Mutations in an antibody Fv directed at a Like-Sm protein

The target was the Like-Sm ribonucleoprotein core from Thermoproteota.

Target sequence: MSQQRPASPLRVLREARNRVILVKLKDGSEYIGKLELTDGTMNLILSDCVEVDSETMEPKVKYGRVLIRGSMVVFVSVDYELYGKLPEVSGA

Starting Fv, numbered sequentially along each chain: VH: QVQLVQSGAEVKKPGSSVKVSCKASGGSFDDHWLHWVRQAPGQGLEWIGRILPAVGYVNYNQKFKGRATITADKSTSTAYMELSSLRSEDTAVYYCARLQDTKHESGAYWGQGTLVTVSS VL: QIQLTQSPSSLSASVGDRVTITCSASSSSKYFYWYQQKPGKAPKAWIYYASNLASGVPSRFSGSGSGTDYTLTISSLQPEDFATYYCQQHNRSSWTFGGGTKVEIK

Co-folded model of the target and the binder:
């Protein structure tokens, strides 16, 4: 492996740009949106963002474009059907 | 009072594809999950998947992954389900359905159904 | 993944009979529903959140249960009640239906 360690968690997240992701925050709220931008502290800009009920995923509020502070994030799912592996970026 | 109107019945040959449409009216479209469910003759209801049109986020029943494609067009308030590599066991009525959840009532509201017949 | 076991798969009863249909879920959710379906028609919302009647559903219908065990009861069966009844539950990612109970009038 020439210099390359396993992909860092932040590289996995950056490679999910322009994909729809699920984000859970520390207050238990959850969001689905298109990942527009992320940085080294996991700040997220989502477009078309919808807050969903954590038990049913039913939409609660449509926020549109939001900034989520990385300090509030518990996890991000880039494909919650993927069991811990980086999904192939389709058409990228 | 959402109303879901689906495209008409189709007859298809094995190995081909079908694309069923579902147009929503009488309510908001893009901030509700729209589900696809099928029912083979004499059998029960089988969930295929769903889309949240606001973001284009899709979940599939694992059984249909790789064959089903669910999309939505927000500008026309229409969702689509395409099923490829059709076989005779895909003969079914295909429904779109939407959960309407208000503080006074909850439950799925269904389109009229689209019969897809797969025969040689 | 939620699994719903609905029983019986069919029953035959007389007008006026009390009919009970059961549905067992592999996990608990308050998002538990019953649907009525007549031949050639789409399913109709019938009971929501386990026990609340949808608009226009006659008061002879009731739903009960919590956790994993749910029932639909018709206190006095009428000719218009012959149909197939489905339980349904949903979780974060999917909908799951029971196998259905066909109610036939003797």
């Amino acid at each position: 492996m020439s210099q390359q360690r396993p992909a860092s968690p932040l590289r996995v997240l950056r490679e999910a740009r322009n994909r729809v992701i699920l984000v859970k925050l520390k207050d238990g709220s959850e969001y689905i949106g298109k990942l527009e931008l992320t940085d080294g502290t996991m700040n997220l800009i989502l477009s078309d963002c919808v807050e969903v009920d954590s038990e049913t995923m039913e939409p609660k509020v449509k926020y549109g474009r939001v900034l989520i502070r990385g300090s509030m994030v518990v996890f991000v799912s880039v494909d919650y059907e993927l069991y811990g592996k980086l999904p192939e970026v389709s058409g990228a | 009072q959402v109303q879901l109107v689906q495209s008409g019945a189709e007859v298809k040959k094995p190995g081909s594809s079908v694309k069923v449409s579902c147009k929503a009216s009488g309510g908001s479209f893009d901030d509700h999950w729209l589900h696809w469910v099928r029912q083979a003759p004499g059998q029960g209801l089988e969930w295929i998947g769903r889309i949240l049109p606001a973001v284009g986020y899709v979940n599939y029943n694992q059984k249909f992954k790789g064959r089903a494609t669910i999309t939505a067009d927000k500008s026309t308030s229409t969702a689509y389900m395409e099923l490829s590599s059709l076989r005779s066991e895909d003969t079914a009525v295909y429904y779109c359905a939407r959960l309407q959840d208000t503080k006074h009532e909850s439950g799925a509201y269904w389109g009229q159904g689209t019969l897809v017949t797969v025969s040689s | 993944q939620i699994q719903l076991t609905q029983s019986p798969s069919s029953l035959s009863a007389s007008v006026g009979d009390r009919v009970t249909i059961t549905c067992s879920a592999s996990s608990s959710s308050k998002y538990f529903y019953w649907y009525q379906q007549k031949p050639g028609k789409a399913p109709k919302a019938w009971i929501y959140y386990a026990s609340n009647l949808a608009s226009g559903v006659p008061s002879r219908f009731s739903g009960s249960g919590s956790g994993t065990d749910y029932t639909l009861t018709i206190s006095s069966l009428q000719p218009e009640d012959f149909a197939t009844y489905y339980c349904q539950q949903h979780n974060r990612s999917s909908w799951t239906f029971g196998g259905g109970t066909k109610v036939e009038i003797k």

All structures and binding outcomes described here were computed predictions, not measurements.

1. Heavy-chain p.Tyr57Phe/p.Asn59Asp replaced a tyrosine resting on target Val20 and Tyr80 and an asparagine grazing Tyr80. The variant was predicted to bind about as well as the starting design, which was retained. Phe57 kept both contacts and added target Ile32, suggesting that the hydroxyl was dispensable.

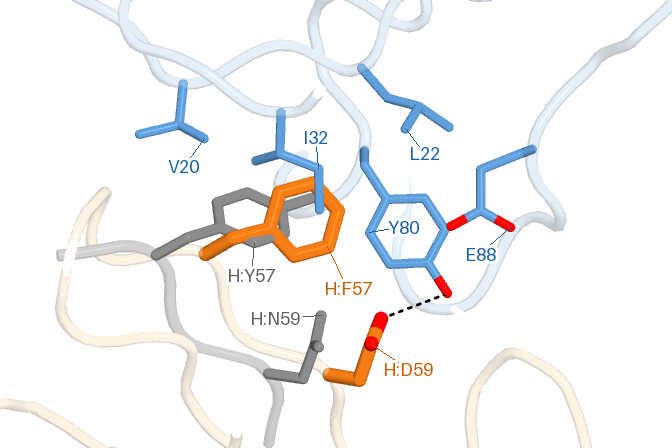
Heavy-chain p.Tyr57Phe/p.Asn59Asp near target Val20, Ile32 and Tyr80, with old side chains gray, new ones orange and target residues blue. Here and below, any dashes link polar atoms that lie close in one sampled model; only those that persist from model to model count as bonds in the text.

2. Heavy-chain p.Arg50Tyr/p.Tyr57Phe and light-chain p.His90Gly repeated the phenylalanine mutation and removed an arginine and a histidine that both brushed target Thr56. Predicted binding was worse than that of the best design so far. No reliable pose emerged, but the earlier tolerance of Phe57 cast suspicion on the other two mutations.

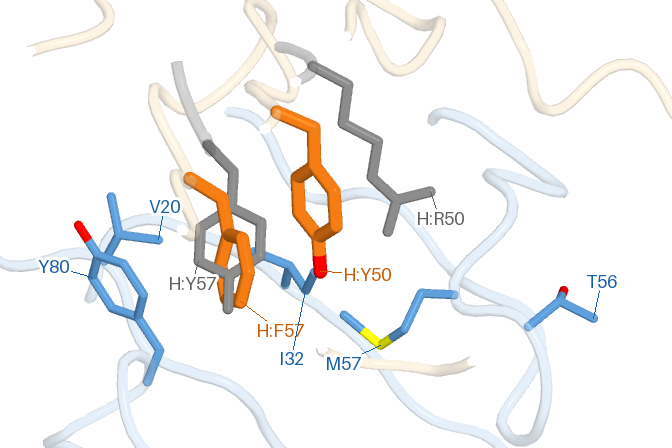
Heavy-chain p.Arg50Tyr/p.Tyr57Phe near target Val20, Thr56, Met57 and Tyr80.

3. Heavy-chain p.Asp30Phe/p.Tyr57Arg/p.Leu99Glu altered, respectively, a salt bridge to target Lys62, packing against Val20 and Tyr80, and contact with Glu58. The prediction was a large loss in affinity. The complex could not be modelled confidently, although charge beside target Val20 and an acid near Glu58 were plausible liabilities.

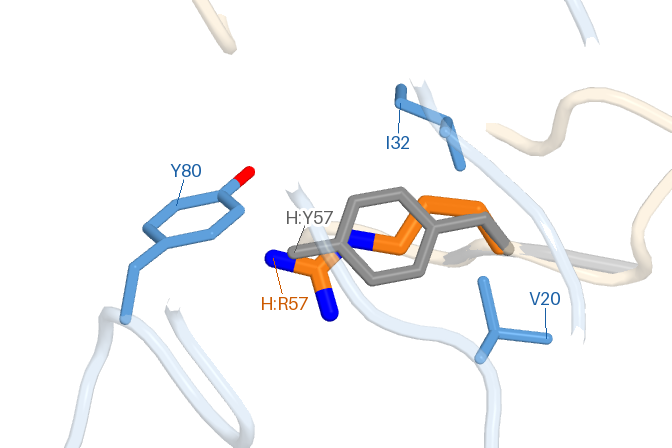
Heavy-chain p.Tyr57Arg laid onto the earlier pose, near target Val20, Ile32 and Tyr80.

4. Heavy-chain p.Trp33Tyr/p.Ala54Val/p.Tyr57His replaced Tyr57 again, along with a tryptophan that touched target Met57 and Glu58 and hydrogen-bonded to the Met57 backbone, and an alanine skimming Asp48 and Val50. Following this step, predicted binding was enhanced, and all three mutations were carried forward. In a shifted pose, Tyr33 lost the hydrogen bond but reached target Pro59, Val54 met target Asp48, and His57 kept only target Tyr80. New hydrogen bonds from heavy-chain His35 and Arg50 may also have helped.

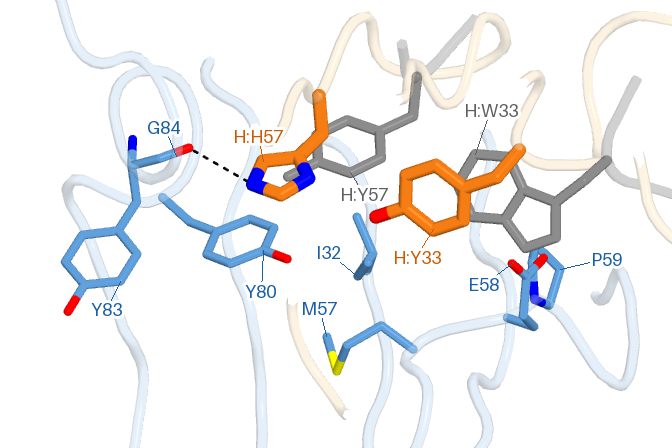
Heavy-chain p.Trp33Tyr/p.Tyr57His near target Met57, Glu58, Pro59 and Tyr80.

5. Heavy-chain p.Tyr33Gly/p.Leu52Gly/p.His57Phe removed two side chains lying against target Pro59 and exchanged the histidine on Tyr80. For this combination, computed binding was lower. The Fv docked differently, with Gly33 out of steady contact and Phe57 against target Val12 and Val78. The glycines probably left too little surface to hold the target loop.

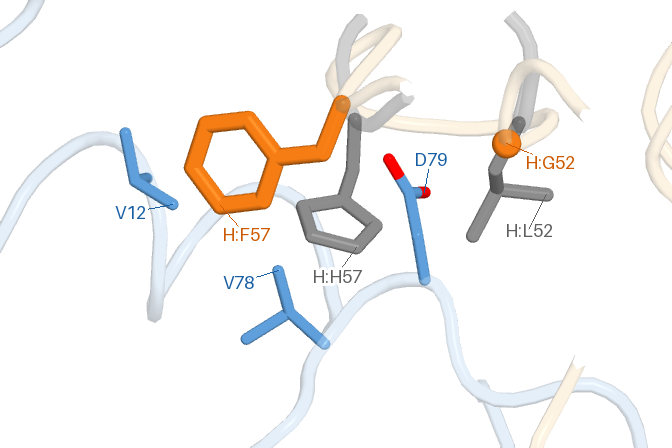
Heavy-chain p.Leu52Gly/p.His57Phe near target Val12, Val78 and Asp79, with the old binder laid onto the new pose.

6. Heavy-chain p.His57Tyr and light-chain p.Trp95Tyr replaced the histidine on target Tyr80 and a tryptophan scarcely reaching Glu58. Together they made the Fv bind better in the prediction, giving a new best design so far. The pose shifted, the restored Tyr57 contacted target Val20, Ile32, Met57 and Tyr80, and heavy-chain Tyr33 hydrogen-bonded to the target Met57 backbone. Tyr95 made no lasting contact, so fuller coverage of the hydrophobic patch seemed the likelier explanation, though neither mutation was tested alone.

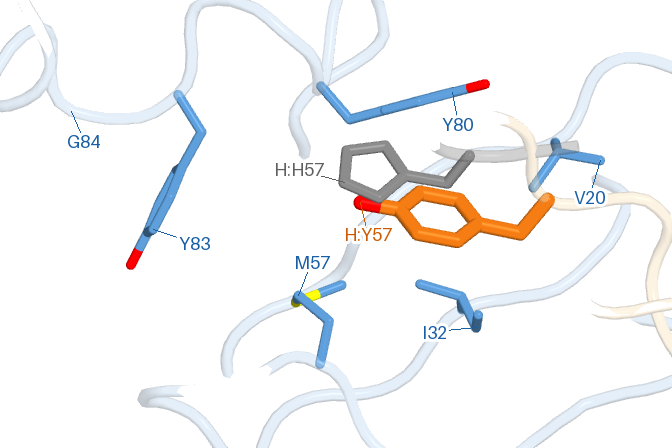
Heavy-chain p.His57Tyr near target Val20, Ile32, Met57 and Tyr80.

7. Heavy-chain p.Tyr33Pro and light-chain p.Ser93Ala/p.Ser94Ala changed the tyrosine on target Met57 and Pro59 and two serines without stable contacts. Modelled binding fell below that of the best design so far. Pro33 retained only target Pro59 and could not donate the hydrogen bond; a new contact between Ala93 and target Met57 apparently did not compensate.

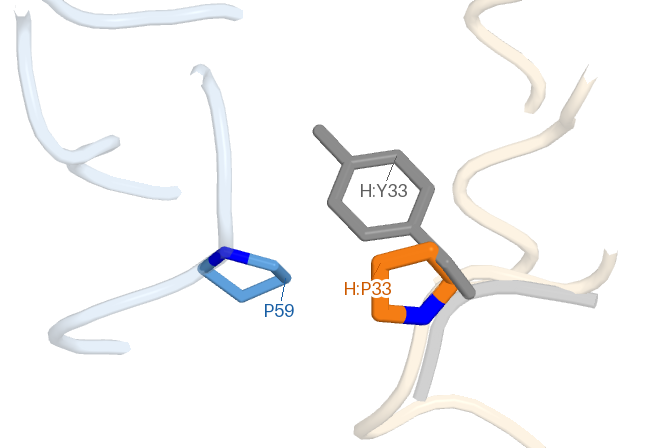
Heavy-chain p.Tyr33Pro near target Pro59, with the old binder laid onto the new pose.

8. Heavy-chain p.Asp31Asn/p.Asn59Arg changed an aspartate grazing target Pro59 and Lys62 and an asparagine grazing Tyr80. A large drop in affinity was predicted. Both new residues made only marginal contact, while heavy-chain Asp30 lost its salt bridge to target Lys62 and heavy-chain Tyr57 left target Tyr80. These changes did not clearly explain so large an effect.

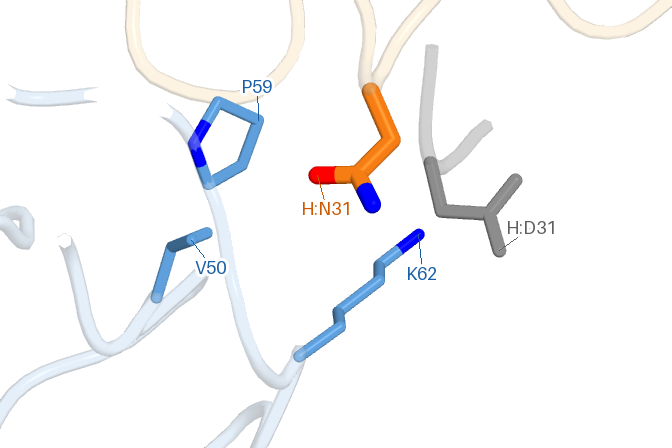
Heavy-chain p.Asp31Asn near target Val50, Pro59 and Lys62.

9. Heavy-chain p.Tyr33Phe/p.Val55Pro/p.Thr102Leu replaced the tyrosine bonded to target Met57, a valine against Val20, Ile32, Gly33 and Asp48, and a threonine hydrogen-bonded to Glu58. After this step, predicted binding was reduced. Pro55 preserved the valine's contacts, whereas Phe33 and Leu102 packed without hydrogen bonds, which suggested that the lost polar interactions mattered.

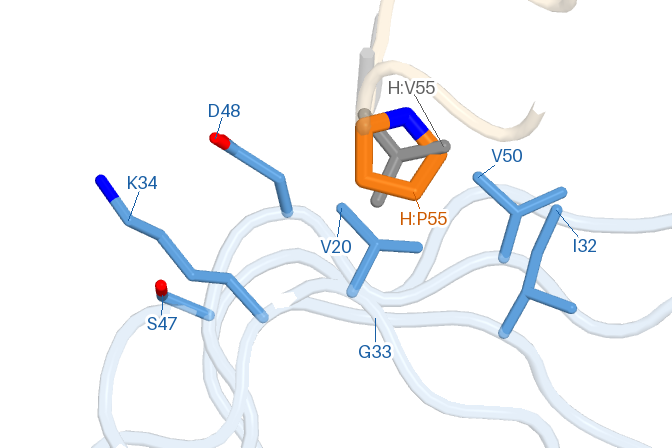
Heavy-chain p.Val55Pro near target Val20, Ile32, Gly33 and Asp48.

10. Heavy-chain p.Leu52Phe/p.Tyr57Ile/p.Lys103Tyr changed the leucine on target Pro59, the tyrosine on the hydrophobic patch, and a lysine bonded to the Pro59 backbone. For this variant, computed binding was much lower. The pose moved, and although Phe52 and Tyr103 gained contacts, Ile57 missed target Ile32 and Met57. The added bulk may have displaced a better fit.

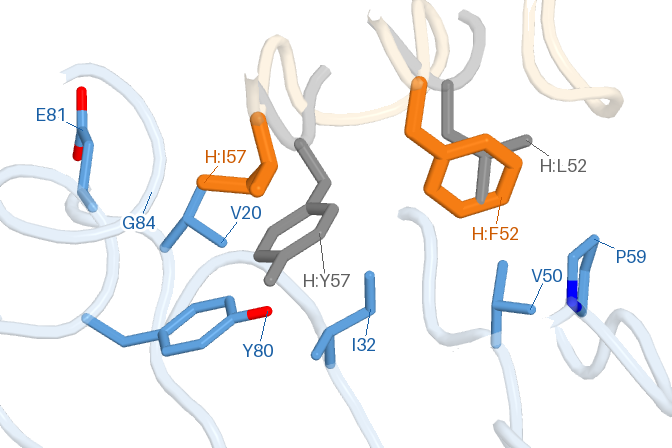
Heavy-chain p.Leu52Phe/p.Tyr57Ile near target Val20, Ile32, Pro59 and Tyr80.

11. Heavy-chain p.Tyr57His/p.Val58Gln altered the same tyrosine and a valine brushing target Glu81, while light-chain p.Arg92Asn removed an arginine that paired with target Glu30, bonded to the Ser54 backbone and touched Met57. These mutations were predicted to make binding far worse. No dependable pose was obtained, but a short, neutral asparagine could not have preserved the salt bridge, and histidine had earlier covered less of the patch.

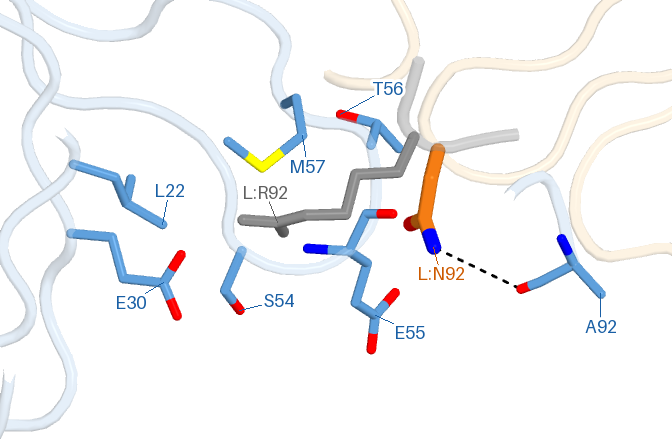
Light-chain p.Arg92Asn near target Glu30, Ser54 and Met57.

12. Heavy-chain p.Val55Pro/p.Asp101Asn and light-chain p.His90Arg replaced the valine on the patch, an aspartate close to the like-charged target Glu58, and a histidine against target Thr56. Predicted binding surpassed that of the best design so far, and the mutations were kept. In a shifted pose, Arg90 formed a salt bridge with target Glu58 and bonded to the Thr56 backbone, while Asn101 and Pro55 maintained their predecessors' packing. Better charge complementarity probably contributed. The target Lys62 and Tyr80 contacts lost in step 8 disappeared here too, suggesting that neither was essential.

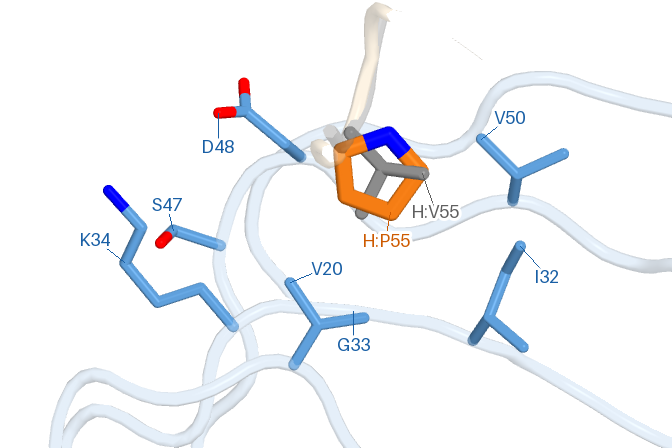
Heavy-chain p.Val55Pro beside target Val20, Ile32, Gly33 and Asp48.

13. Heavy-chain p.Tyr33Ile/p.Pro55Met/p.Lys103Thr changed the tyrosine on target Met57 and Pro59, the proline on the patch, and a lysine by then without stable contact. The calculation indicated a large loss in affinity. With no trustworthy pose, loss of the tyrosine's hydrogen bond and crowding by methionine remained conjectures.

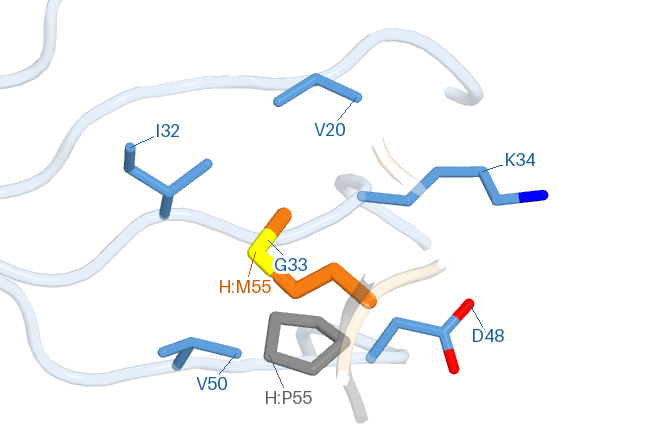
Heavy-chain p.Pro55Met near target Val20, Ile32, Gly33 and Asp48.

14. Heavy-chain p.Pro55Val and light-chain p.Arg90His/p.Tyr95Trp reverted the proline on the patch, the arginine holding target Thr56 and Glu58, and a tyrosine lacking steady contact. Following these reversions, modelled binding was reduced. The pose shifted; Val55 matched the proline's contacts and Trp95 stayed unengaged, but His90 merely grazed target Thr56. Loss of the arginine's interactions was therefore the likeliest cause.

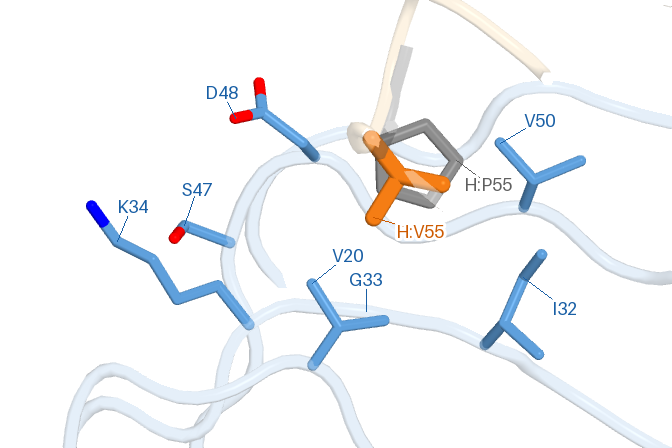
Heavy-chain p.Pro55Val near target Val20, Ile32, Gly33 and Asp48.

15. Heavy-chain p.Asp31Pro/p.Tyr33Asp/p.Leu52Phe changed three residues around target Pro59, including the tyrosine bonded to Met57. For this step, predicted binding was far lower. Pro31 and Phe52 found new contacts in a shifted pose, but Asp33 missed target Met57 and light-chain Arg90 lost its backbone hydrogen bond. A small acid was probably a poor substitute for an aromatic ring beside this acidic loop.

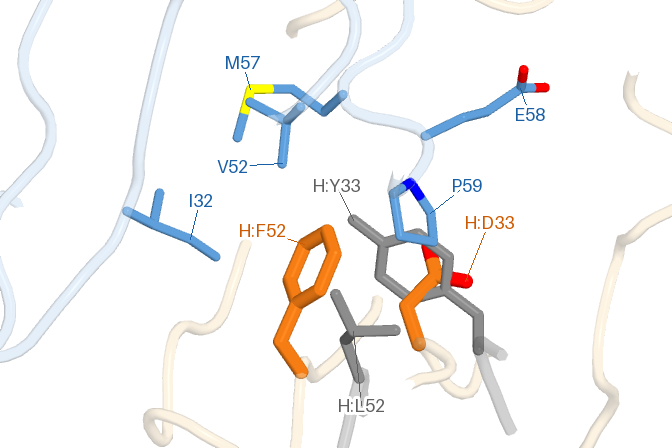
Heavy-chain p.Tyr33Asp/p.Leu52Phe near target Ile32, Met57, Glu58 and Pro59.

The best design overall came from step 12 and was predicted to bind far better than the start, with a confidently modelled interface. It carried heavy-chain p.Trp33Tyr/p.Ala54Val/p.Val55Pro/p.Asp101Asn and light-chain p.His90Arg/p.Trp95Tyr.

Final sequence: VH: QVQLVQSGAEVKKPGSSVKVSCKASGGSFDDHYLHWVRQAPGQGLEWIGRILPVPGYVNYNQKFKGRATITADKSTSTAYMELSSLRSEDTAVYYCARLQNTKHESGAYWGQGTLVTVSS VL: QIQLTQSPSSLSASVGDRVTITCSASSSSKYFYWYQQKPGKAPKAWIYYASNLASGVPSRFSGSGSGTDYTLTISSLQPEDFATYYCQQRNRSSYTFGGGTKVEIK

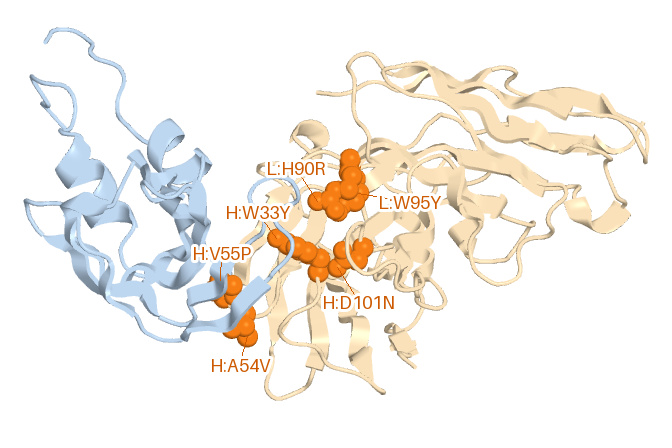
The final complex, with the target pale blue, the binder pale orange and side chains differing from the start as orange spheres.

The predictions favored a binder that held the target's Ser54 to Pro59 loop while covering Val20 and Ile32 on its strands. The target's acids suited positive partners: light-chain Arg90, Arg92 and Lys30 paired with target Glu58, Glu30 and Glu55, respectively, supported by light-chain Tyr31 and a neutral heavy-chain Asn101. On the heavy chain, the preferred pattern was a tyrosine at 33 for packing and backbone hydrogen bonding, a leucine at 52, compact nonpolar residues at 54 and 55, and a tyrosine, or possibly phenylalanine, at 57.

The predictions disfavored variants that removed the aromatic ring at heavy-chain 33 or 57, put glycine or phenylalanine at heavy-chain 52, added acids near target Glu58, or gave up either of those light-chain arginines. Additional contacts alone did not ensure a predicted gain, and because mutations always came in groups, each positional preference remained an inference.